Scientist: The target is a response regulator receiver protein from Limimaricola.

Target sequence: MQYPVPDAAPEDRGSDPARIVIEVLARLKQLAPAGFALGLHIRFMTPRYMFEAYPAEWLEIYGREGLLMRDPTVRWAIGNHGAIRWSDFDEPEENGIFARARGFGLNHGHMRSIHQDGELSFGGFARTDREFTDREIDEIGALVQRLHDATHARETLGTEASARIHDMAVVMTRTAHPEG

Starting binder: MSDEEAQEMREKLQEILKKIEEAAEKGDPEVKELLKEFEKVIEEAYEKGLFSKEESEFYYAVLNYTRRLLQ

This is the structural model for those sequences.
Amino acid sequence: MQYPVPDAAPEDRGSDPARIVIEVLARLKQLAPAGFALGLHIRFMTPRYMFEAYPAEWLEIYGREGLLMRDPTVRWAIGNHGAIRWSDFDEPEENGIFARARGFGLNHGHMRSIHQDGELSFGGFARTDREFTDREIDEIGALVQRLHDATHARETLGTEASARIHDMAVVMTRTAHPEG
Amino acid sequence: MSDEEAQEMREKLQEILKKIEEAAEKGDPEVKELLKEFEKVIEEAYEKGLFSKEESEFYYAVLNYTRRLLQ
Repeated sequence: MQYPVPDAAPEDRGSDPARIVIEVLARLKQLAPAGFALGLHIRFMTPRYMFEAYPAEWLEIYGREGLLMRDPTVRWAIGNHGAIRWSDFDEPEENGIFARARGFGLNHGHMRSIHQDGELSFGGFARTDREFTDREIDEIGALVQRLHDATHARETLGTEASARIHDMAVVMTRTAHPEG
Repeated sequence: MSDEEAQEMREKLQEILKKIEEAAEKGDPEVKELLKEFEKVIEEAYEKGLFSKEESEFYYAVLNYTRRLLQ
């Protein structure tokens, strides 16, 4: 039987990792309205936290066809720190990934990658209507940095905070990819 | 068929990464041999035409990052 201890005092909300994640993901959805996919603290090809907000059909194709292993933006992110626009890549002759993504409204995008203290986090961000501005890319980068810091890989989040963050990933996926 | 063989190679690479993670957590020097095995599987899969150039480059990126992580 669990008897909950009263929640931490409200004054701790500003440092609560789960609340930071909620705030940042909401802003990222506004800045990247066609969606995004973001892996935090990736080790041995496995992210500690994964948030996916691309169209569900695209995510299904991407997984089924193994596009992760053929995606030049992912290879770039594993080896580089910073940001790069999708328009700065030559399209891979194999698969035509950028052309296929445009079929799902992923017309413009960029990859953000953080390599810090041996930790890796990266994500792709998309919009349909135009290229991201440099200011928007900088803001997204700062938001990804906030997530990286709030979910620091050297310190495992407590069970409750970790569960709340995983629950947010599920909610984000459902709301980002409504049926139809 | 070759798609099934390619999938077997991918599964082998995943298994080796798990062993590398376990060895690294213990400070086990076997990690060096496991990294060599990982690279050999990539080379074999590419030479047999089971991995495209792009997929091989992905696994080499993973290998290089893993080496940096373990230094």

All structures and binding effects discussed here are predicted, not measured.

In the first trial, how does Q14E affect the binder's affinity?

Colleague: It has no discernible predicted effect. The glutamine, on binder helix 1, only grazes target M45, and glutamate finds no steady partner, so there seems little to lose. The starting binder remains the working design.

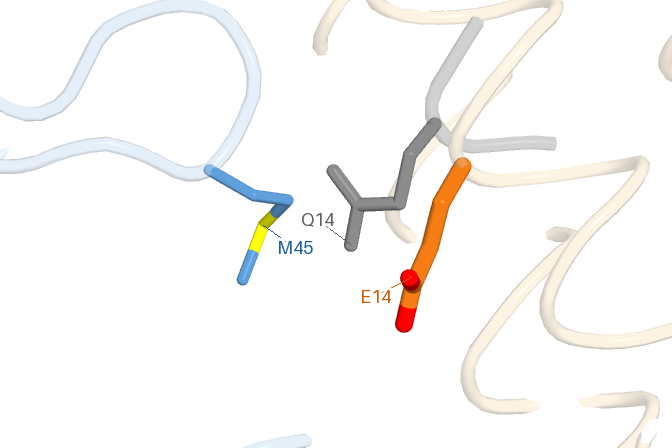
Q14E beside target M45, with the old side chain gray, the new one orange and the target blue. Dashes in these pictures mark polar contacts in a single prediction; a bond that most other predictions lack is treated as absent in the text.

Scientist: Is L69F bad news for binding?

Colleague: Yes, binding is predicted to weaken. The leucine, on binder helix 3, rests against target loop residues R43 and F44. With phenylalanine there is no reliable bound pose, perhaps because the rigid ring fits that space poorly.

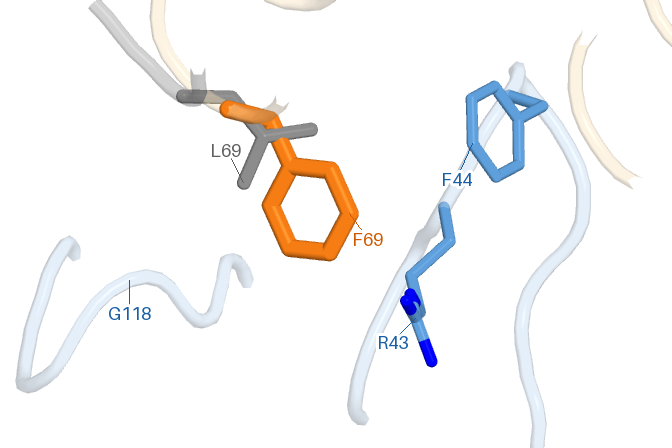
L69F with target R43, F44 and G118.

Scientist: Is L69E better, worse or the same as the working design?

Colleague: Worse, in the prediction, and the binder's placement is again uncertain. A charged glutamate is probably a poor substitute for leucine against the ring of target F44. Together, these two trials suggest that both shape and hydrophobicity matter here, and leucine stays.

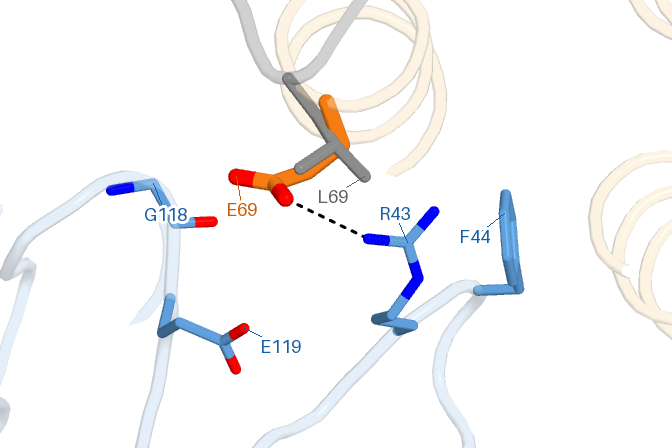
L69E with target R43, F44, G118 and E119.

Scientist: Is E54Y likely to strengthen binding?

Colleague: No, it is predicted to be neutral. Binder E54, on helix 3, lies near the like charge of target E94. Tyrosine removes that pairing and leans on target E93, which sounds helpful, so the contacts don't explain the result. The change is not kept.

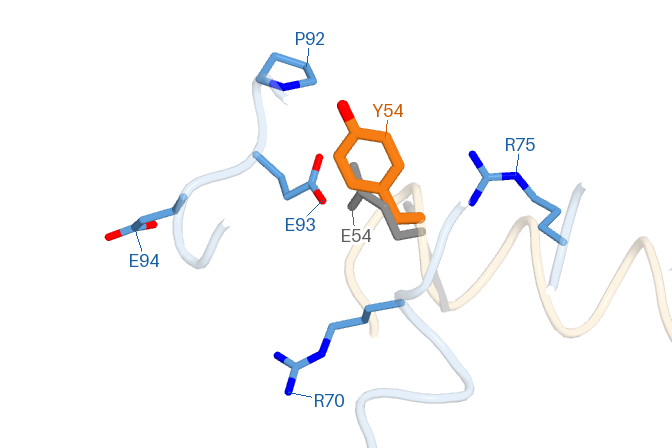
E54Y near target R75, E93 and E94.

Scientist: What does E55T+Y65W do to affinity?

Colleague: Predicted affinity decreases. On binder helix 3, E55 lies against target M69, while Y65 contacts target H115 and L120 and hydrogen-bonds to the backbone of G118. Threonine is shorter, and tryptophan is bulkier and lacks the hydroxyl. The variant has no dependable pose, and either change could be responsible.

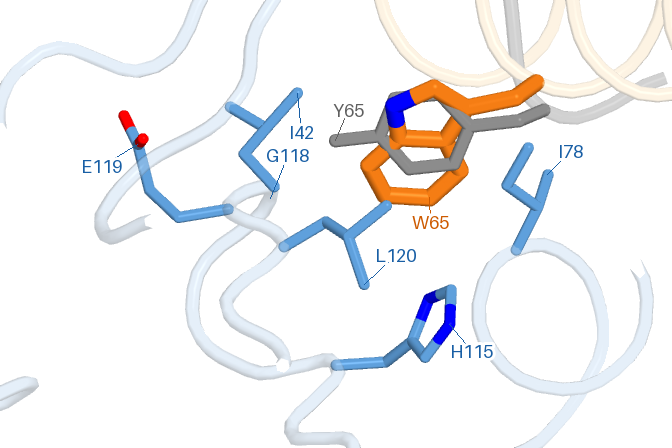
Y65W among target H115, G118 and L120.

Scientist: Does E55D hurt binding?

Colleague: Yes, it is expected to, and the bound arrangement becomes unclear. Aspartate keeps the charge but is one carbon shorter, suggesting that glutamate's reach toward target M69 matters.

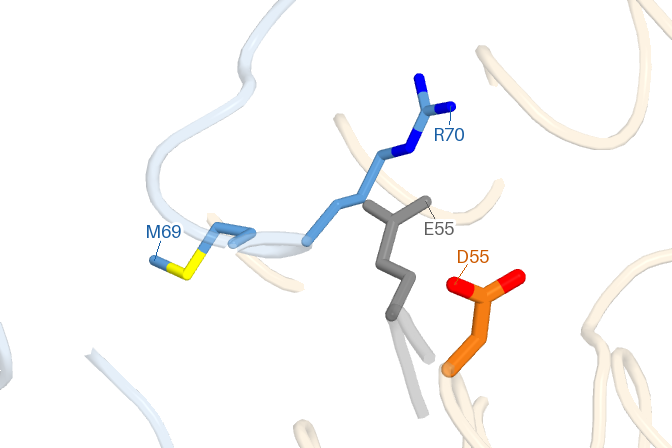
E55D beside target M69 and R70.

Scientist: How does A61Y compare with the working design?

Colleague: Its predicted binding is far worse. The small alanine on binder helix 3 sits against target I78. With tyrosine the binder cannot be placed reliably, plausibly because a large ring keeps the helix from settling close to the target.

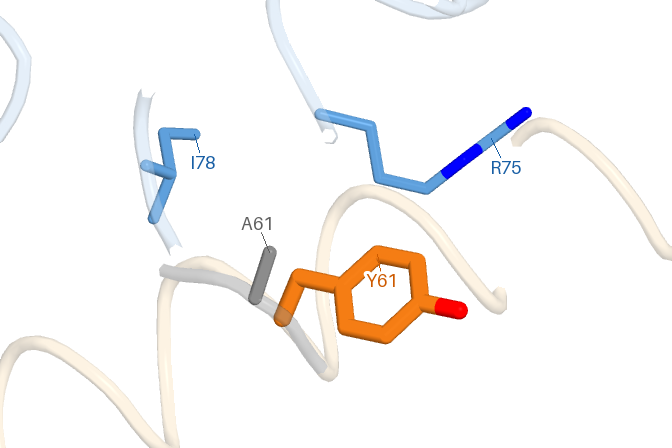
A61Y beside target R75 and I78.

Scientist: Is R10Y+A61Y likely to tighten binding?

Colleague: No, it is predicted to weaken it greatly. Replacing R10 on binder helix 1 removes a positive charge near target R70, yet no convincing pose emerges. A61Y alone already does comparable harm, so this says little about R10Y. Neither is kept.

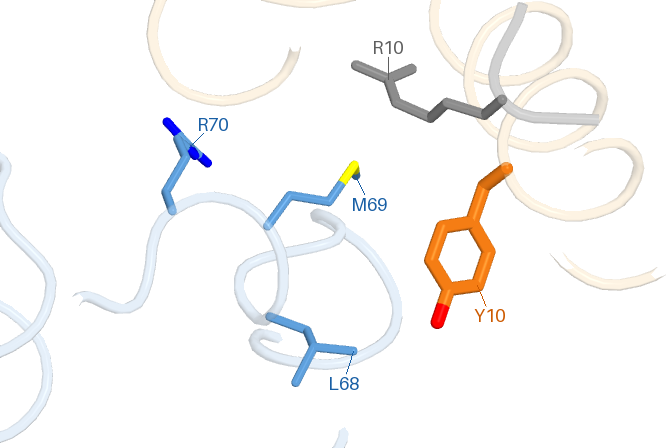
R10Y near target L68, M69 and R70.

Scientist: What is the effect of E54A on affinity?

Colleague: Computed affinity stays about the same. Alanine removes the negative charge near target E94 and only brushes target M69, R75 and N95. Since tyrosine is also neutral, that repulsion probably costs little. The working design is still the starting binder.

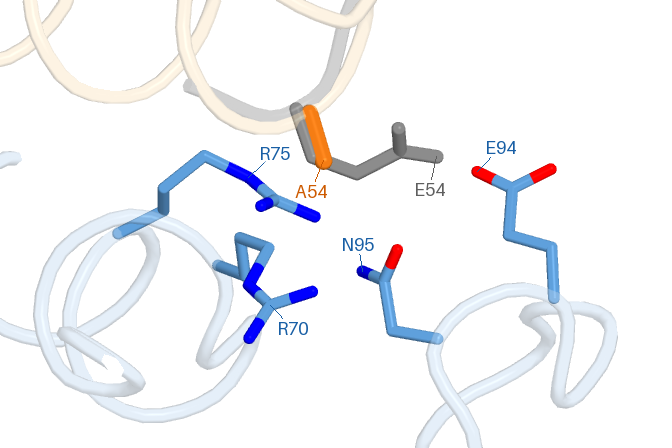
E54A near target R75, E94 and N95.

Scientist: Is F58Y bad news for binding?

Colleague: No, the prediction is good news, and F58Y enters the working design. The phenylalanine, on binder helix 3, nestles among target M45, L68, M69, V74 and I78. Tyrosine keeps a ring against M69 and I78 and adds a hydroxyl, while binder Y65 loses its hydrogen bond to target G118. These contacts don't account for the gain.

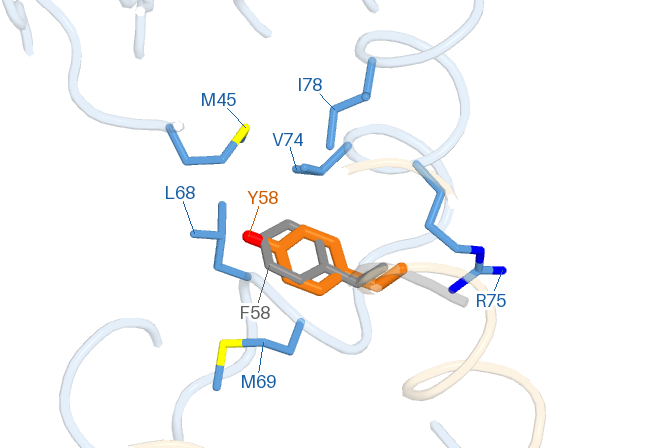
F58Y among target M45, L68, M69, V74 and I78.

Scientist: Is Y65R+T66S better, worse or the same as this working design?

Colleague: Far worse, by prediction. In the working design, binder Y65 now hydrogen-bonds to the backbone of target I42 and touches L120, while binder T66 meets target F44. Arginine swaps a ring for a positive charge, and serine gives up a methyl group. Either might disturb the packing, but the variant offers no trustworthy pose to inspect.

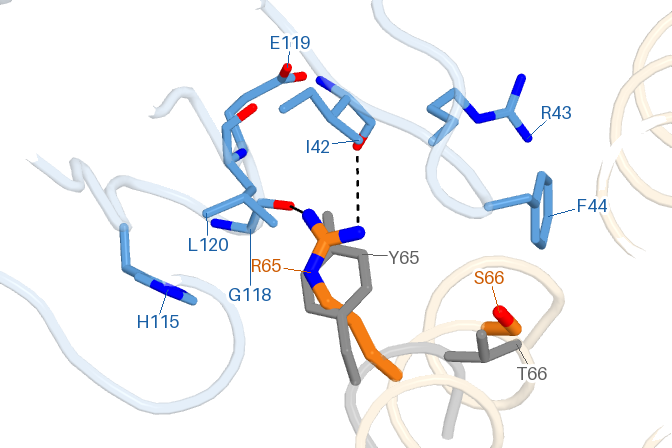
Y65R+T66S with target I42, F44 and L120.

Scientist: Is Y58I likely to strengthen binding?

Colleague: No, modelled binding is much weaker. The tyrosine lies against target M69 and I78, whereas isoleucine leaves the binder's position unresolved. Hydrophobicity alone seems insufficient: this patch probably suits a broad, flat ring better than a short, branched chain. Tyrosine stays.

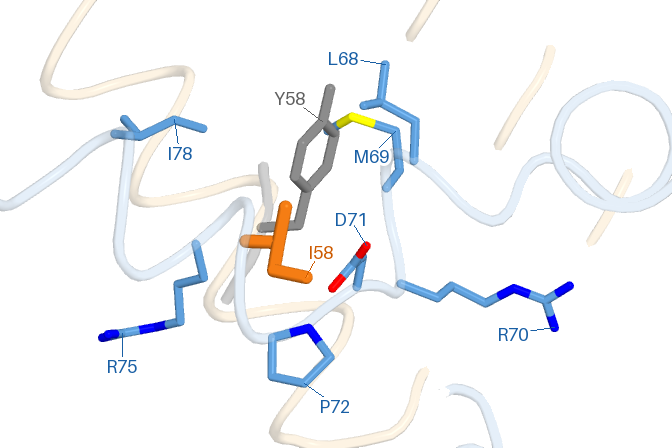
Y58I near target L68, M69, R75 and I78.

Scientist: How does E55S+A61L affect affinity?

Colleague: Predicted affinity falls. Serine only skims target M69 and R70, where glutamate rests against M69, and leucine meets target R75 in place of alanine's contact with I78. A backbone hydrogen bond between binder E54 and target R75 disappears, as does binder L69's contact with target F44. The helix may shift, though neither change can be singled out, and both are dropped.

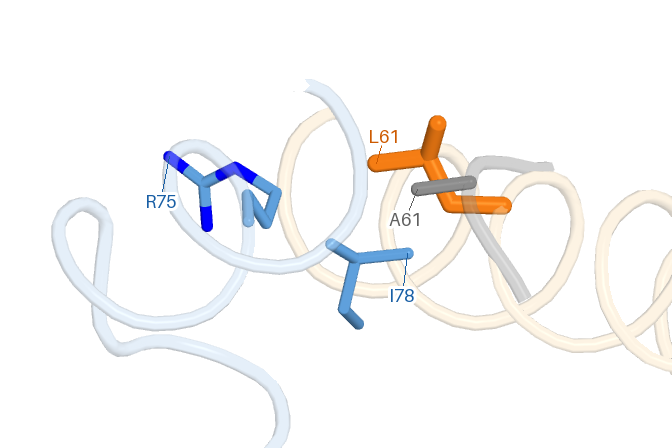
A61L beside target R75 and I78.

Scientist: Is Y65E+L70V bad for binding?

Colleague: No, predicted binding is far better, and both changes join the working design. Glutamate gives up tyrosine's hydrogen bond to target I42 but keeps L120 and adds I78, presumably using the carbon stretch of its side chain. Valine, near the end of binder helix 3, touches target F44 just as leucine does. The gain belongs to the pair, since neither is tried alone.

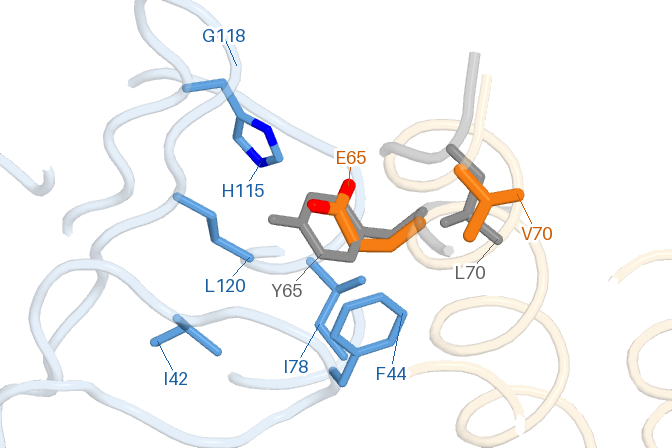
Y65E+L70V with target I42, F44, I78 and L120.

Scientist: Does K53E+R68K bind better, worse or the same?

Colleague: Far worse, according to the prediction, so it is set aside. Position 53 on binder helix 3 has no steady target contact with either residue. Binder R68 lies against target G118 and hydrogen-bonds to its backbone; lysine does neither, and binder E65 also loses target L120. Losing arginine's broad hydrogen-bonding group is a plausible cause, but the charge reversal at 53 may contribute.

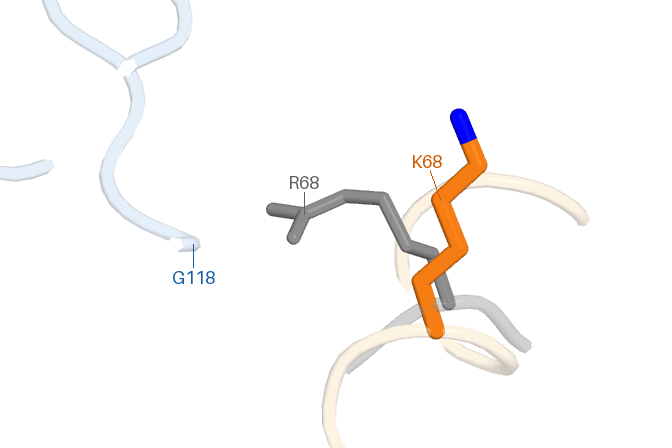
R68K beside target G118.

Scientist: Is E65S likely to improve binding?

Colleague: No, it is expected to weaken it sharply. Glutamate spans target I78 and L120, while serine scarcely reaches I78. That suggests the position needs length, although the charge is lost too. Glutamate stays.

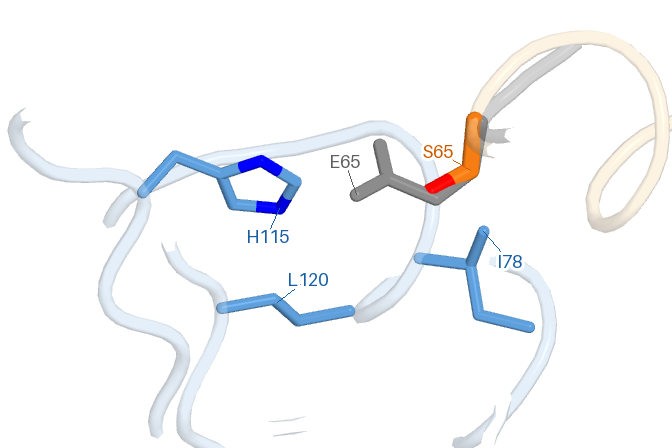
E65S with target I78, H115 and L120.

Scientist: Which design is best overall?

Colleague: The one carrying F58Y+Y65E+L70V. It is predicted to bind far better than the start, and its interface is modelled with confidence.

Final binder: MSDEEAQEMREKLQEILKKIEEAAEKGDPEVKELLKEFEKVIEEAYEKGLFSKEESEYYYAVLNETRRLVQ

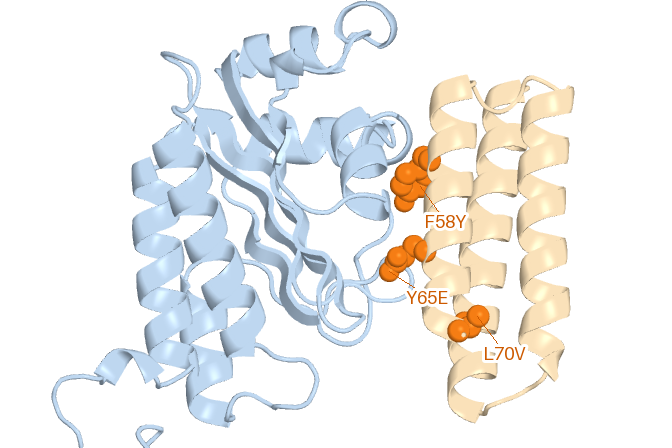
The final complex, with the target pale blue, the binder pale orange and the side chains of F58Y+Y65E+L70V as orange spheres.

Scientist: What does this target want from a binder?

Colleague: The predictions favor close, largely nonpolar packing by binder helix 3, supported by helix 1. Binder position 58 does best with an aromatic ring, tyrosine over phenylalanine; in the final complex it meets target M45, L68, M69, V74 and I78. Around it, binder R10, E55 and Y59 contact target M69, and binder L17 and V62 contact target M45. Target F44 is covered by binder L17, I20, E21, T66, L69 and V70, though most of these are never varied alone.

The predictions also favor glutamate's reach at binder 55, a small alanine at 61 against target I78, and leucine at binder 69. The best design has glutamate at 65 across target I78 and L120, and arginine at binder 68 for the target G118 backbone, though that evidence rests mostly on paired changes. Binder positions 14 and 54 tolerate the changes tried, without gain.

In the binder, the predictions argue against bulk at 61, isoleucine at 58, shorter side chains at 55 or 65, and phenylalanine or glutamate at 69.